The starting design was a helical minibinder of 64 residues that laid its second and third helices against bacterial ribosome-binding factor A.

Starting design: SRNAEMLREIRRLVREAEKYDPDSEIVREVKEVIRSEEGSNPGILAHLIRKLREDLKFLKKEAQ

Target: MSEHRLKRVENLIRDQISAMIMRKVIKDPRVDSLLSISRVKVSKDIGYADVFISGIRGERQVEKAVDALNHAAGFIQHKLKGKLHLRNTPKLRFKVDTSIAESFIMSQKLKTISPLTAEEQ

From the binder's second helix, Ile26 and Val33 rested on target Leu34 and Ile56. From the third, His47 sat against the target's strands around Ser36 and Ser54, while Asp55 and Phe58 met the target helix at Met22. Salt bridges included binder Glu29 with target Arg57 and binder Glu62 with target Arg23. All structures here were modeled, and the effects on binding are computed estimates, untested by experiment.

## Step 1: Ile34Val

Ile34Val ranked about level with the starting design, which remained the current lead. This second-helix position had no lasting contact with the target, with or without the extra methyl group.

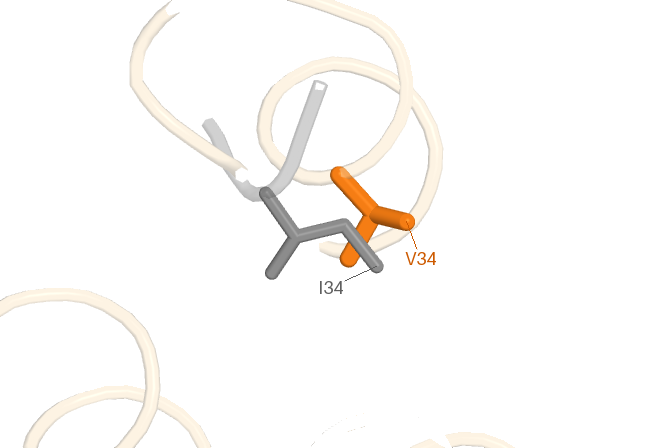
Binder Ile34Val, with the old side chain gray and the new one orange; target residues, blue in close-ups, are too distant to appear here. Throughout, dashed lines are the polar contacts of just the one model drawn; the text follows the consensus of the predictions, so the two can differ.

## Step 2: Arg2Trp + Leu48Ile

Arg2Trp + Leu48Ile left the ranking essentially unchanged and was not kept. The tryptophan in the first helix reached target Pro115, while position 48, which had grazed target Leu34 and Ile56, now grazed only Leu34. The binder shifted, and its Glu25 lost a salt bridge to target Lys24, so gains and losses may have cancelled.

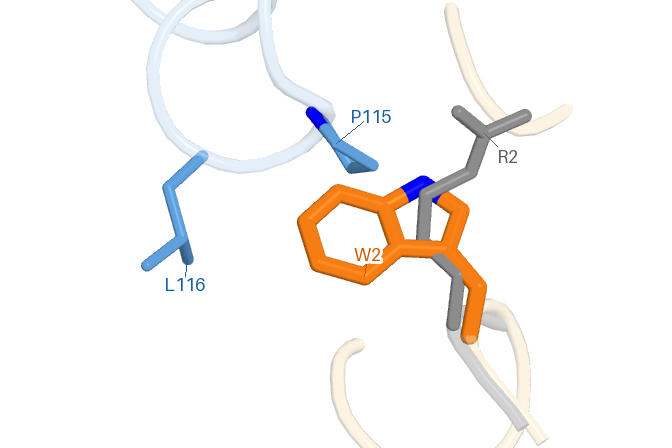
Arg2Trp beside target Pro115 and Leu116, with the old binder laid onto the new pose.

## Step 3: His47Tyr

His47Tyr ranked far better and became the current lead. Histidine had hydrogen-bonded to target Ser54 and the backbone of Leu34. Tyrosine bonded to the target backbone at Leu34, Ser36 and Ser54 and to the Ser36 side chain, while still lying against Gly55, Ile56 and Ile100. Its longer reach and its hydroxyl, which can both donate and accept hydrogen bonds, probably suited this mixture of exposed backbone and nonpolar surface. Elsewhere, binder Asp21 gained a salt bridge to target Arg23, and binder Glu25 lost its bridge to Lys24.

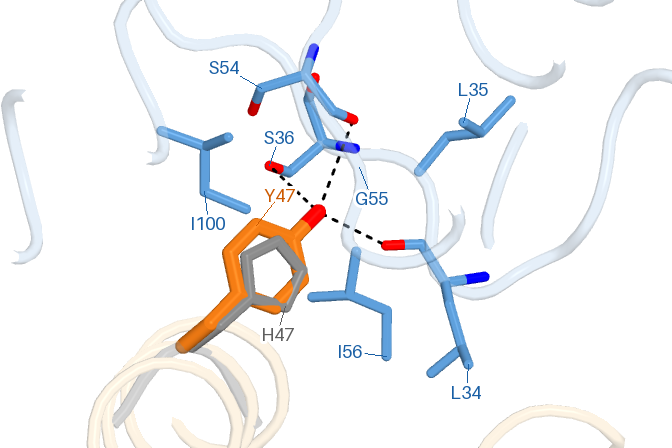
His47Tyr among target Leu34, Ser36, Ser54, Ile56 and Ile100, with the old binder superimposed on the new pose.

## Step 4: Glu54Leu

With Glu54Leu, the design ranked worse. This third-helix glutamate had formed a salt bridge with target Arg14, although it also lay near the like charge of target Asp15. Leucine removed both interactions and only brushed target Ser18, apparently too little to replace the attraction.

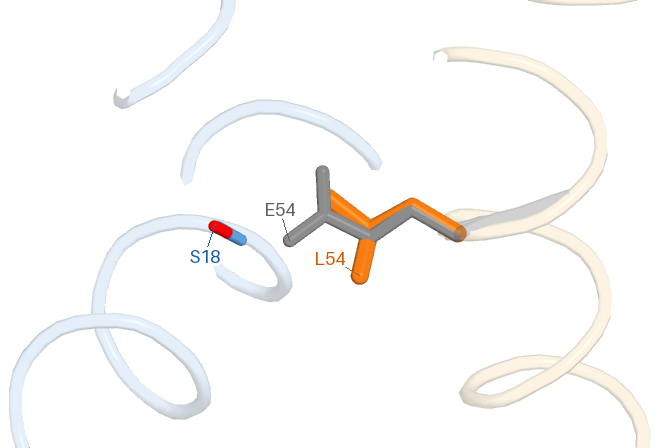
Glu54Leu near target Ser18, with the old binder overlaid on the new pose.

## Step 5: Ile26Leu

Ile26Leu ranked worse and was set aside. Leucine kept the contact with target Leu34 and added Ser33, so its own contacts did not explain the decline. Loss of the salt bridge between binder Asp21 and target Arg23 may have contributed.

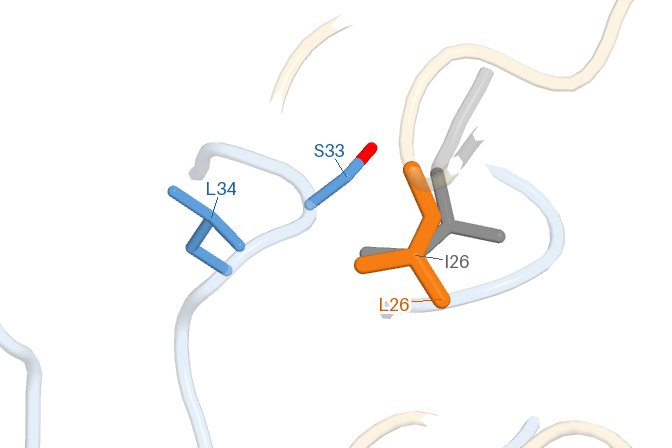
Ile26Leu beside target Ser33 and Leu34.

## Step 6: Leu59Val

Leu59Val, late in the third helix, produced a worse ranking. Both side chains touched target Met22, though the shorter valine may have covered it less well. The bridge from binder Asp21 to target Arg23 disappeared here too, while that from binder Glu25 to target Lys24 returned.

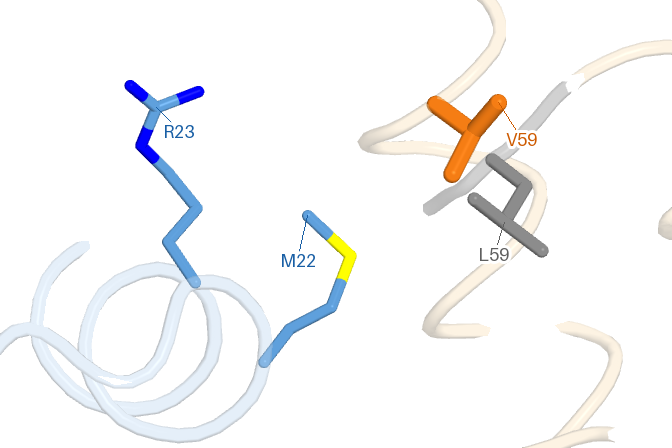
Leu59Val near target Met22 and Arg23.

## Step 7: Ile26Leu + Asp55Phe

Ile26Leu + Asp55Phe ranked better, and both changes joined Tyr47 in the current lead. Aspartate had held a charge against the nonpolar side chain of target Met22, where phenylalanine offered a hydrophobic ring. Binder Leu26 and Glu54 now also met Met22, and binder Leu48 settled against target Leu34, although Tyr47 and Lys51 lost their hydrogen bonds to the target backbone at Ser54 and Ser33, respectively.

Because Ile26Leu alone had ranked worse, the gain probably came from Phe55, either by itself or in cooperation with the leucine. Asp55Phe was never tried alone.

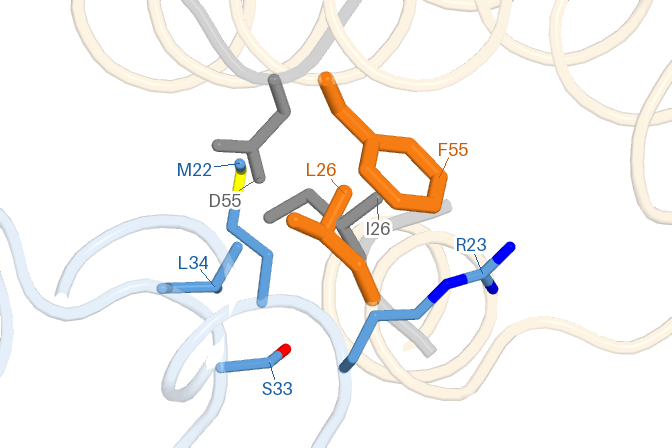
Ile26Leu + Asp55Phe with target Met22, Arg23, Ser33 and Leu34.

## Step 8: Tyr47Leu

Tyr47Leu ranked worse than the current lead. Leucine still leaned on target Ile56, but its side chain could not make the tyrosine's hydrogen bonds to target Leu34 and Ser36. Together with the histidine result, this suggested that the site favored a large ring with a polar tip over hydrophobic bulk alone.

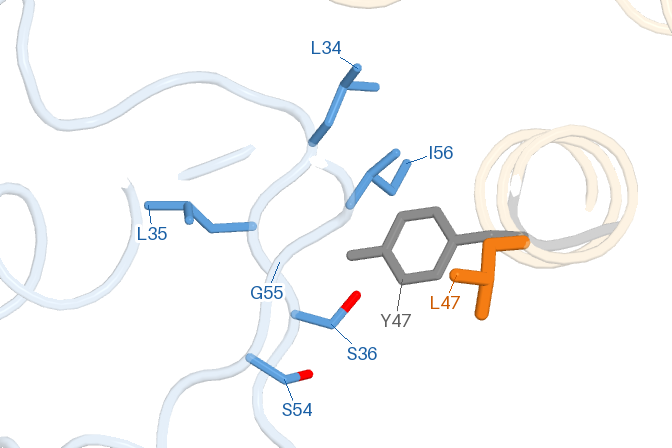
Tyr47Leu among target Leu34, Ser36, Ser54 and Ile56.

## Step 9: Leu59Ile

Leu59Ile made no appreciable difference and was not retained. Either residue only skimmed target Arg23. Isoleucine preserved the size of leucine, which may explain why it was tolerated where valine was not, though valine had been tried in an earlier lead.

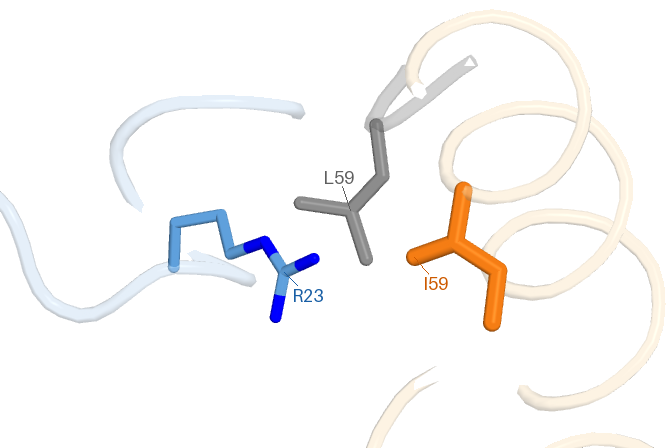
Leu59Ile near target Arg23.

## Step 10: Leu26Asn

The ranking worsened with Leu26Asn. Leucine had lain against target Met22 and Leu34, whereas asparagine hydrogen-bonded to the Met22 backbone and touched Ser33. Binder Glu25 and Glu29 gained salt bridges to target Lys24, while Asp21 lost its bridge to target Arg23. The new polar contacts apparently could not make up for the missing hydrophobic cover.

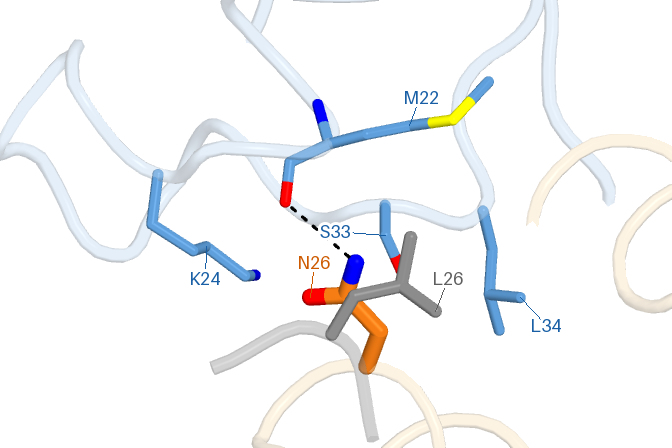
Leu26Asn with target Met22, Lys24, Ser33 and Leu34.

## Step 11: Ser24Gly

Ser24Gly, in the loop before the second helix, ranked worse. Serine had only a marginal contact with target Arg23, and glycine had no persistent one. Farther away, binder Ile44 left target Ile56, and Tyr47 lost its bond to the target's Ser36 backbone. Glycine may have loosened the loop, but the local contacts offered little explanation.

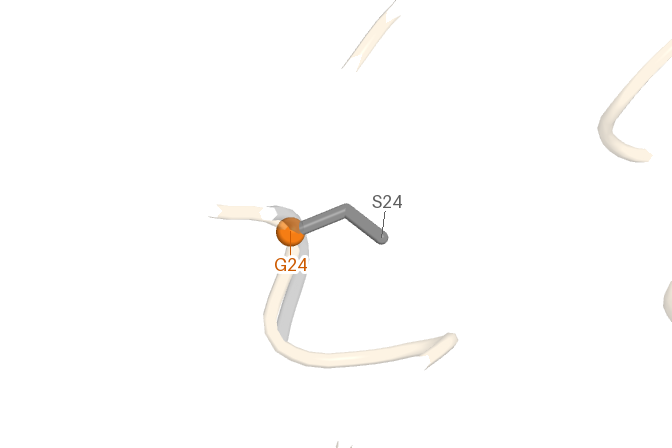
Ser24Gly, with the old binder laid onto the new pose and no target residue near enough to draw.

## Step 12: Lys51Thr + Phe58Asp

Lys51Thr + Phe58Asp ranked far worse, and the binder could no longer be placed reliably on the target. Lys51 had rested on target Leu34 and hydrogen-bonded to the Leu35 backbone, while Phe58 had covered target Ala19, Met22 and Arg23. Threonine probably lacked the reach of lysine, and aspartate would have brought a charge to a largely nonpolar patch. The damage could not be assigned to either change alone.

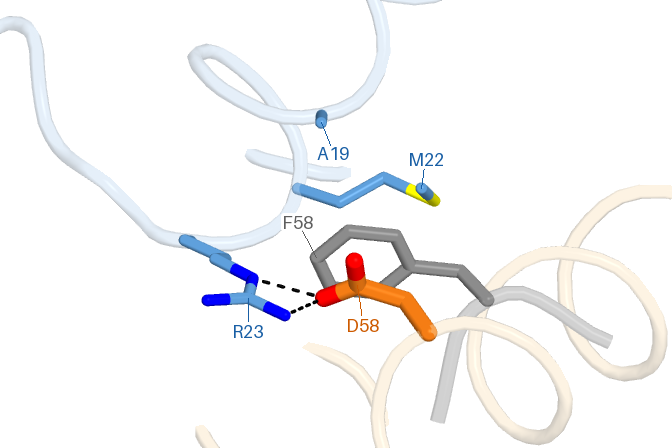
Phe58Asp with target Ala19, Met22 and Arg23.

## Step 13: Glu25Ser

Glu25Ser ranked on a par with the current lead, which stayed in place. Both residues touched target Lys24 from the start of the second helix. The glutamate formed no salt bridge in this lead, which may be why its charge was dispensable.

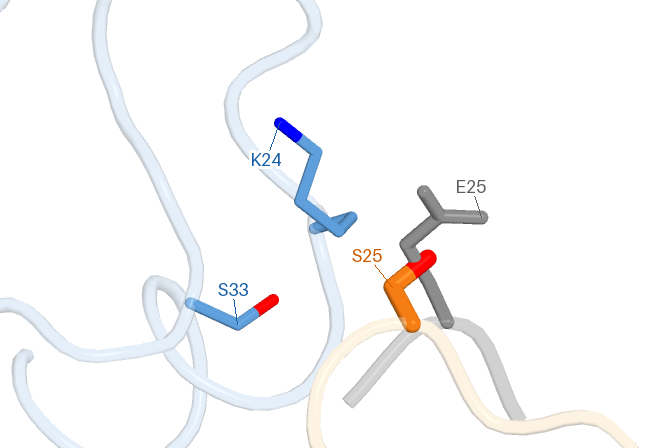
Glu25Ser beside target Lys24 and Ser33.

## Step 14: Phe58Val

Phe58Val earned a better ranking and was carried into the current lead. Valine retained the contacts with target Ala19 and Arg23 but gave up Met22. Binder Phe55, about one helical turn away, still covered Met22 and now also lay against Arg23. A smaller hydrophobic neighbor plausibly gave that ring room to settle.

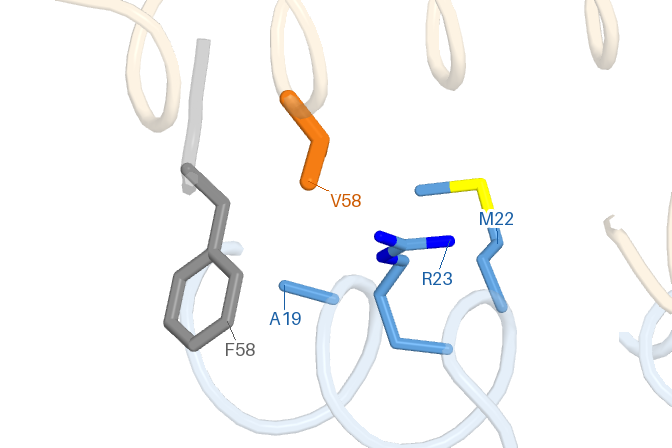
Phe58Val with target Ala19, Met22 and Arg23.

## Step 15: Arg2Glu

The ranking held steady with Arg2Glu, and the change was dropped. Arginine had only just reached target Glu119, and glutamate found no stable partner, so the charge here seemed to matter little.

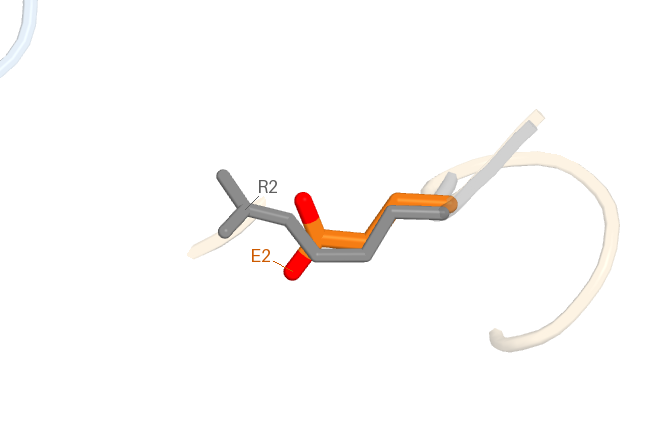
Arg2Glu, with no target residue close enough to show.

## Step 16: Ser40Asn

Ser40Asn ranked much the same and was not adopted. It exchanged small polar residues in the loop before the third helix, and neither engaged the target consistently.

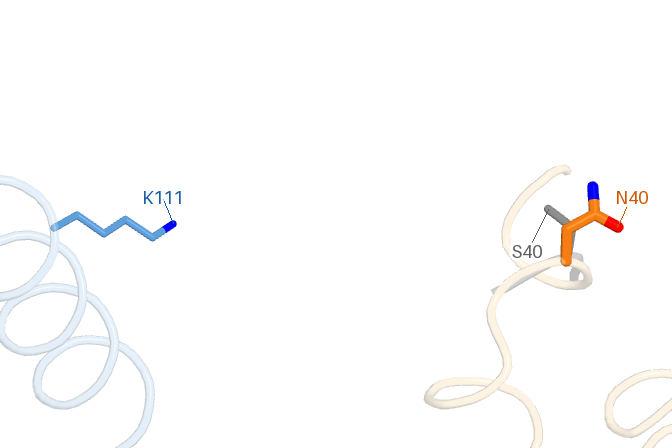
Ser40Asn with target Lys111.

## Step 17: Glu37Pro

Glu37Pro had a neutral outcome, leaving the current lead as it was. Proline restricts the backbone, but this loop seemed to accommodate it, and neither residue maintained contact with the target.

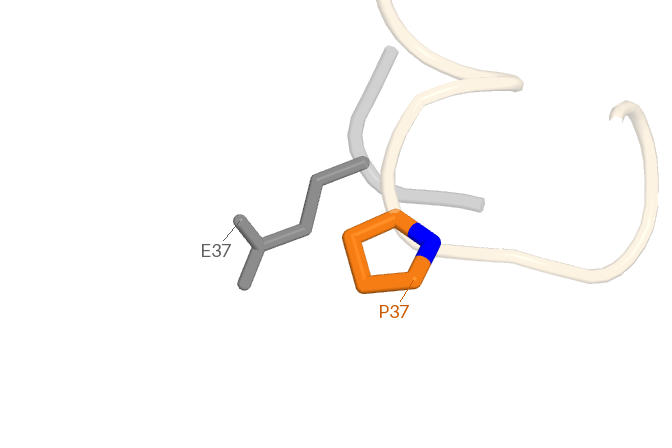
Glu37Pro, with the target too distant to be drawn.

## Step 18: Asn41Glu

Asn41Glu ranked neither better nor worse and was left out. This loop asparagine had touched target Phe104 in the starting design, but had no regular partner in the current lead. Glutamate gained none either.

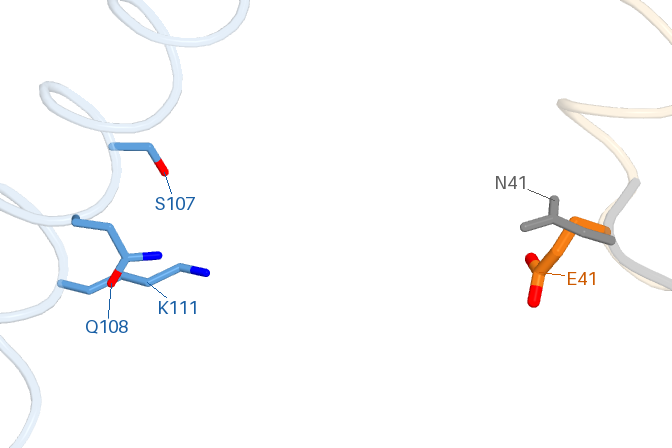
Asn41Glu with target Ser107, Gln108 and Lys111.

## Step 19: Val30Gly

Val30Gly ranked worse. Both residues made only glancing contact with target Leu34. Nearby, binder Glu29 stopped resting against target Ser33, which gained a hydrogen bond with the binder's Leu26 backbone. Glycine favors helices poorly and offers no side chain for packing, so it may have weakened support for the second helix.

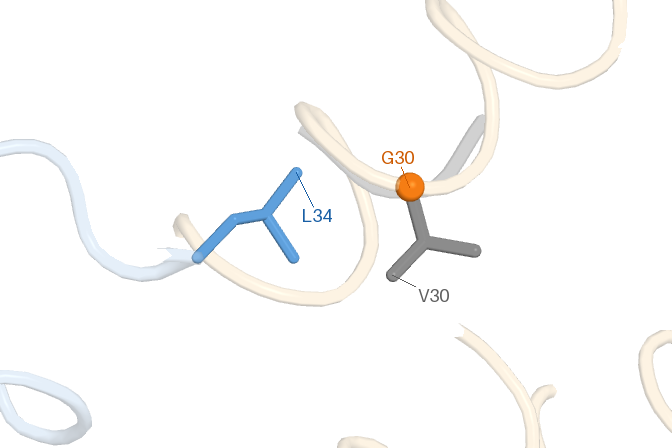
Val30Gly near target Leu34.

## The resulting design and the target's preferences

The best design was the lead from step 14, carrying Ile26Leu + His47Tyr + Asp55Phe + Phe58Val. It ranked far better than the start, and its interface was predicted with confidence.

Final design: SRNAEMLREIRRLVREAEKYDPDSELVREVKEVIRSEEGSNPGILAYLIRKLREFLKVLKKEAQ

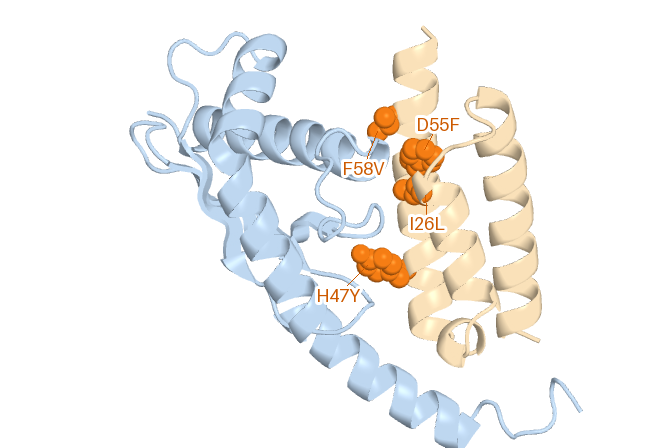
The final complex, with the target pale blue, the binder pale orange and the side chains that differ from the start as orange spheres.

At the target's strands, the predictions favored tyrosine at binder position 47 over histidine or leucine: it lay against target Ile56 while hydrogen-bonding to Ser36 and the Leu34 backbone. Around target Met22, they favored hydrophobic cover from binder Phe55 together with Leu26. With that pair present, a compact valine at position 58 suited target Ala19 and Arg23 better than another ring.

Binder Leu48 and Lys51 added cover on target Leu34, with the lysine also bonding to the Leu35 backbone. Acidic binder residues complemented the target's arginines, Asp21 and Glu62 at Arg23 and Glu29 at Arg57, though these acids were never varied.

The predictions disfavored a polar asparagine at binder position 26, glycine at 24 or 30, and above all Lys51Thr + Phe58Asp. In the earlier lead where they were tried, leucine at 54 and valine at 59 also ranked worse. Changes at positions with little target contact, namely 2, 34, 37, 40 and 41, brought no predicted gain in binding.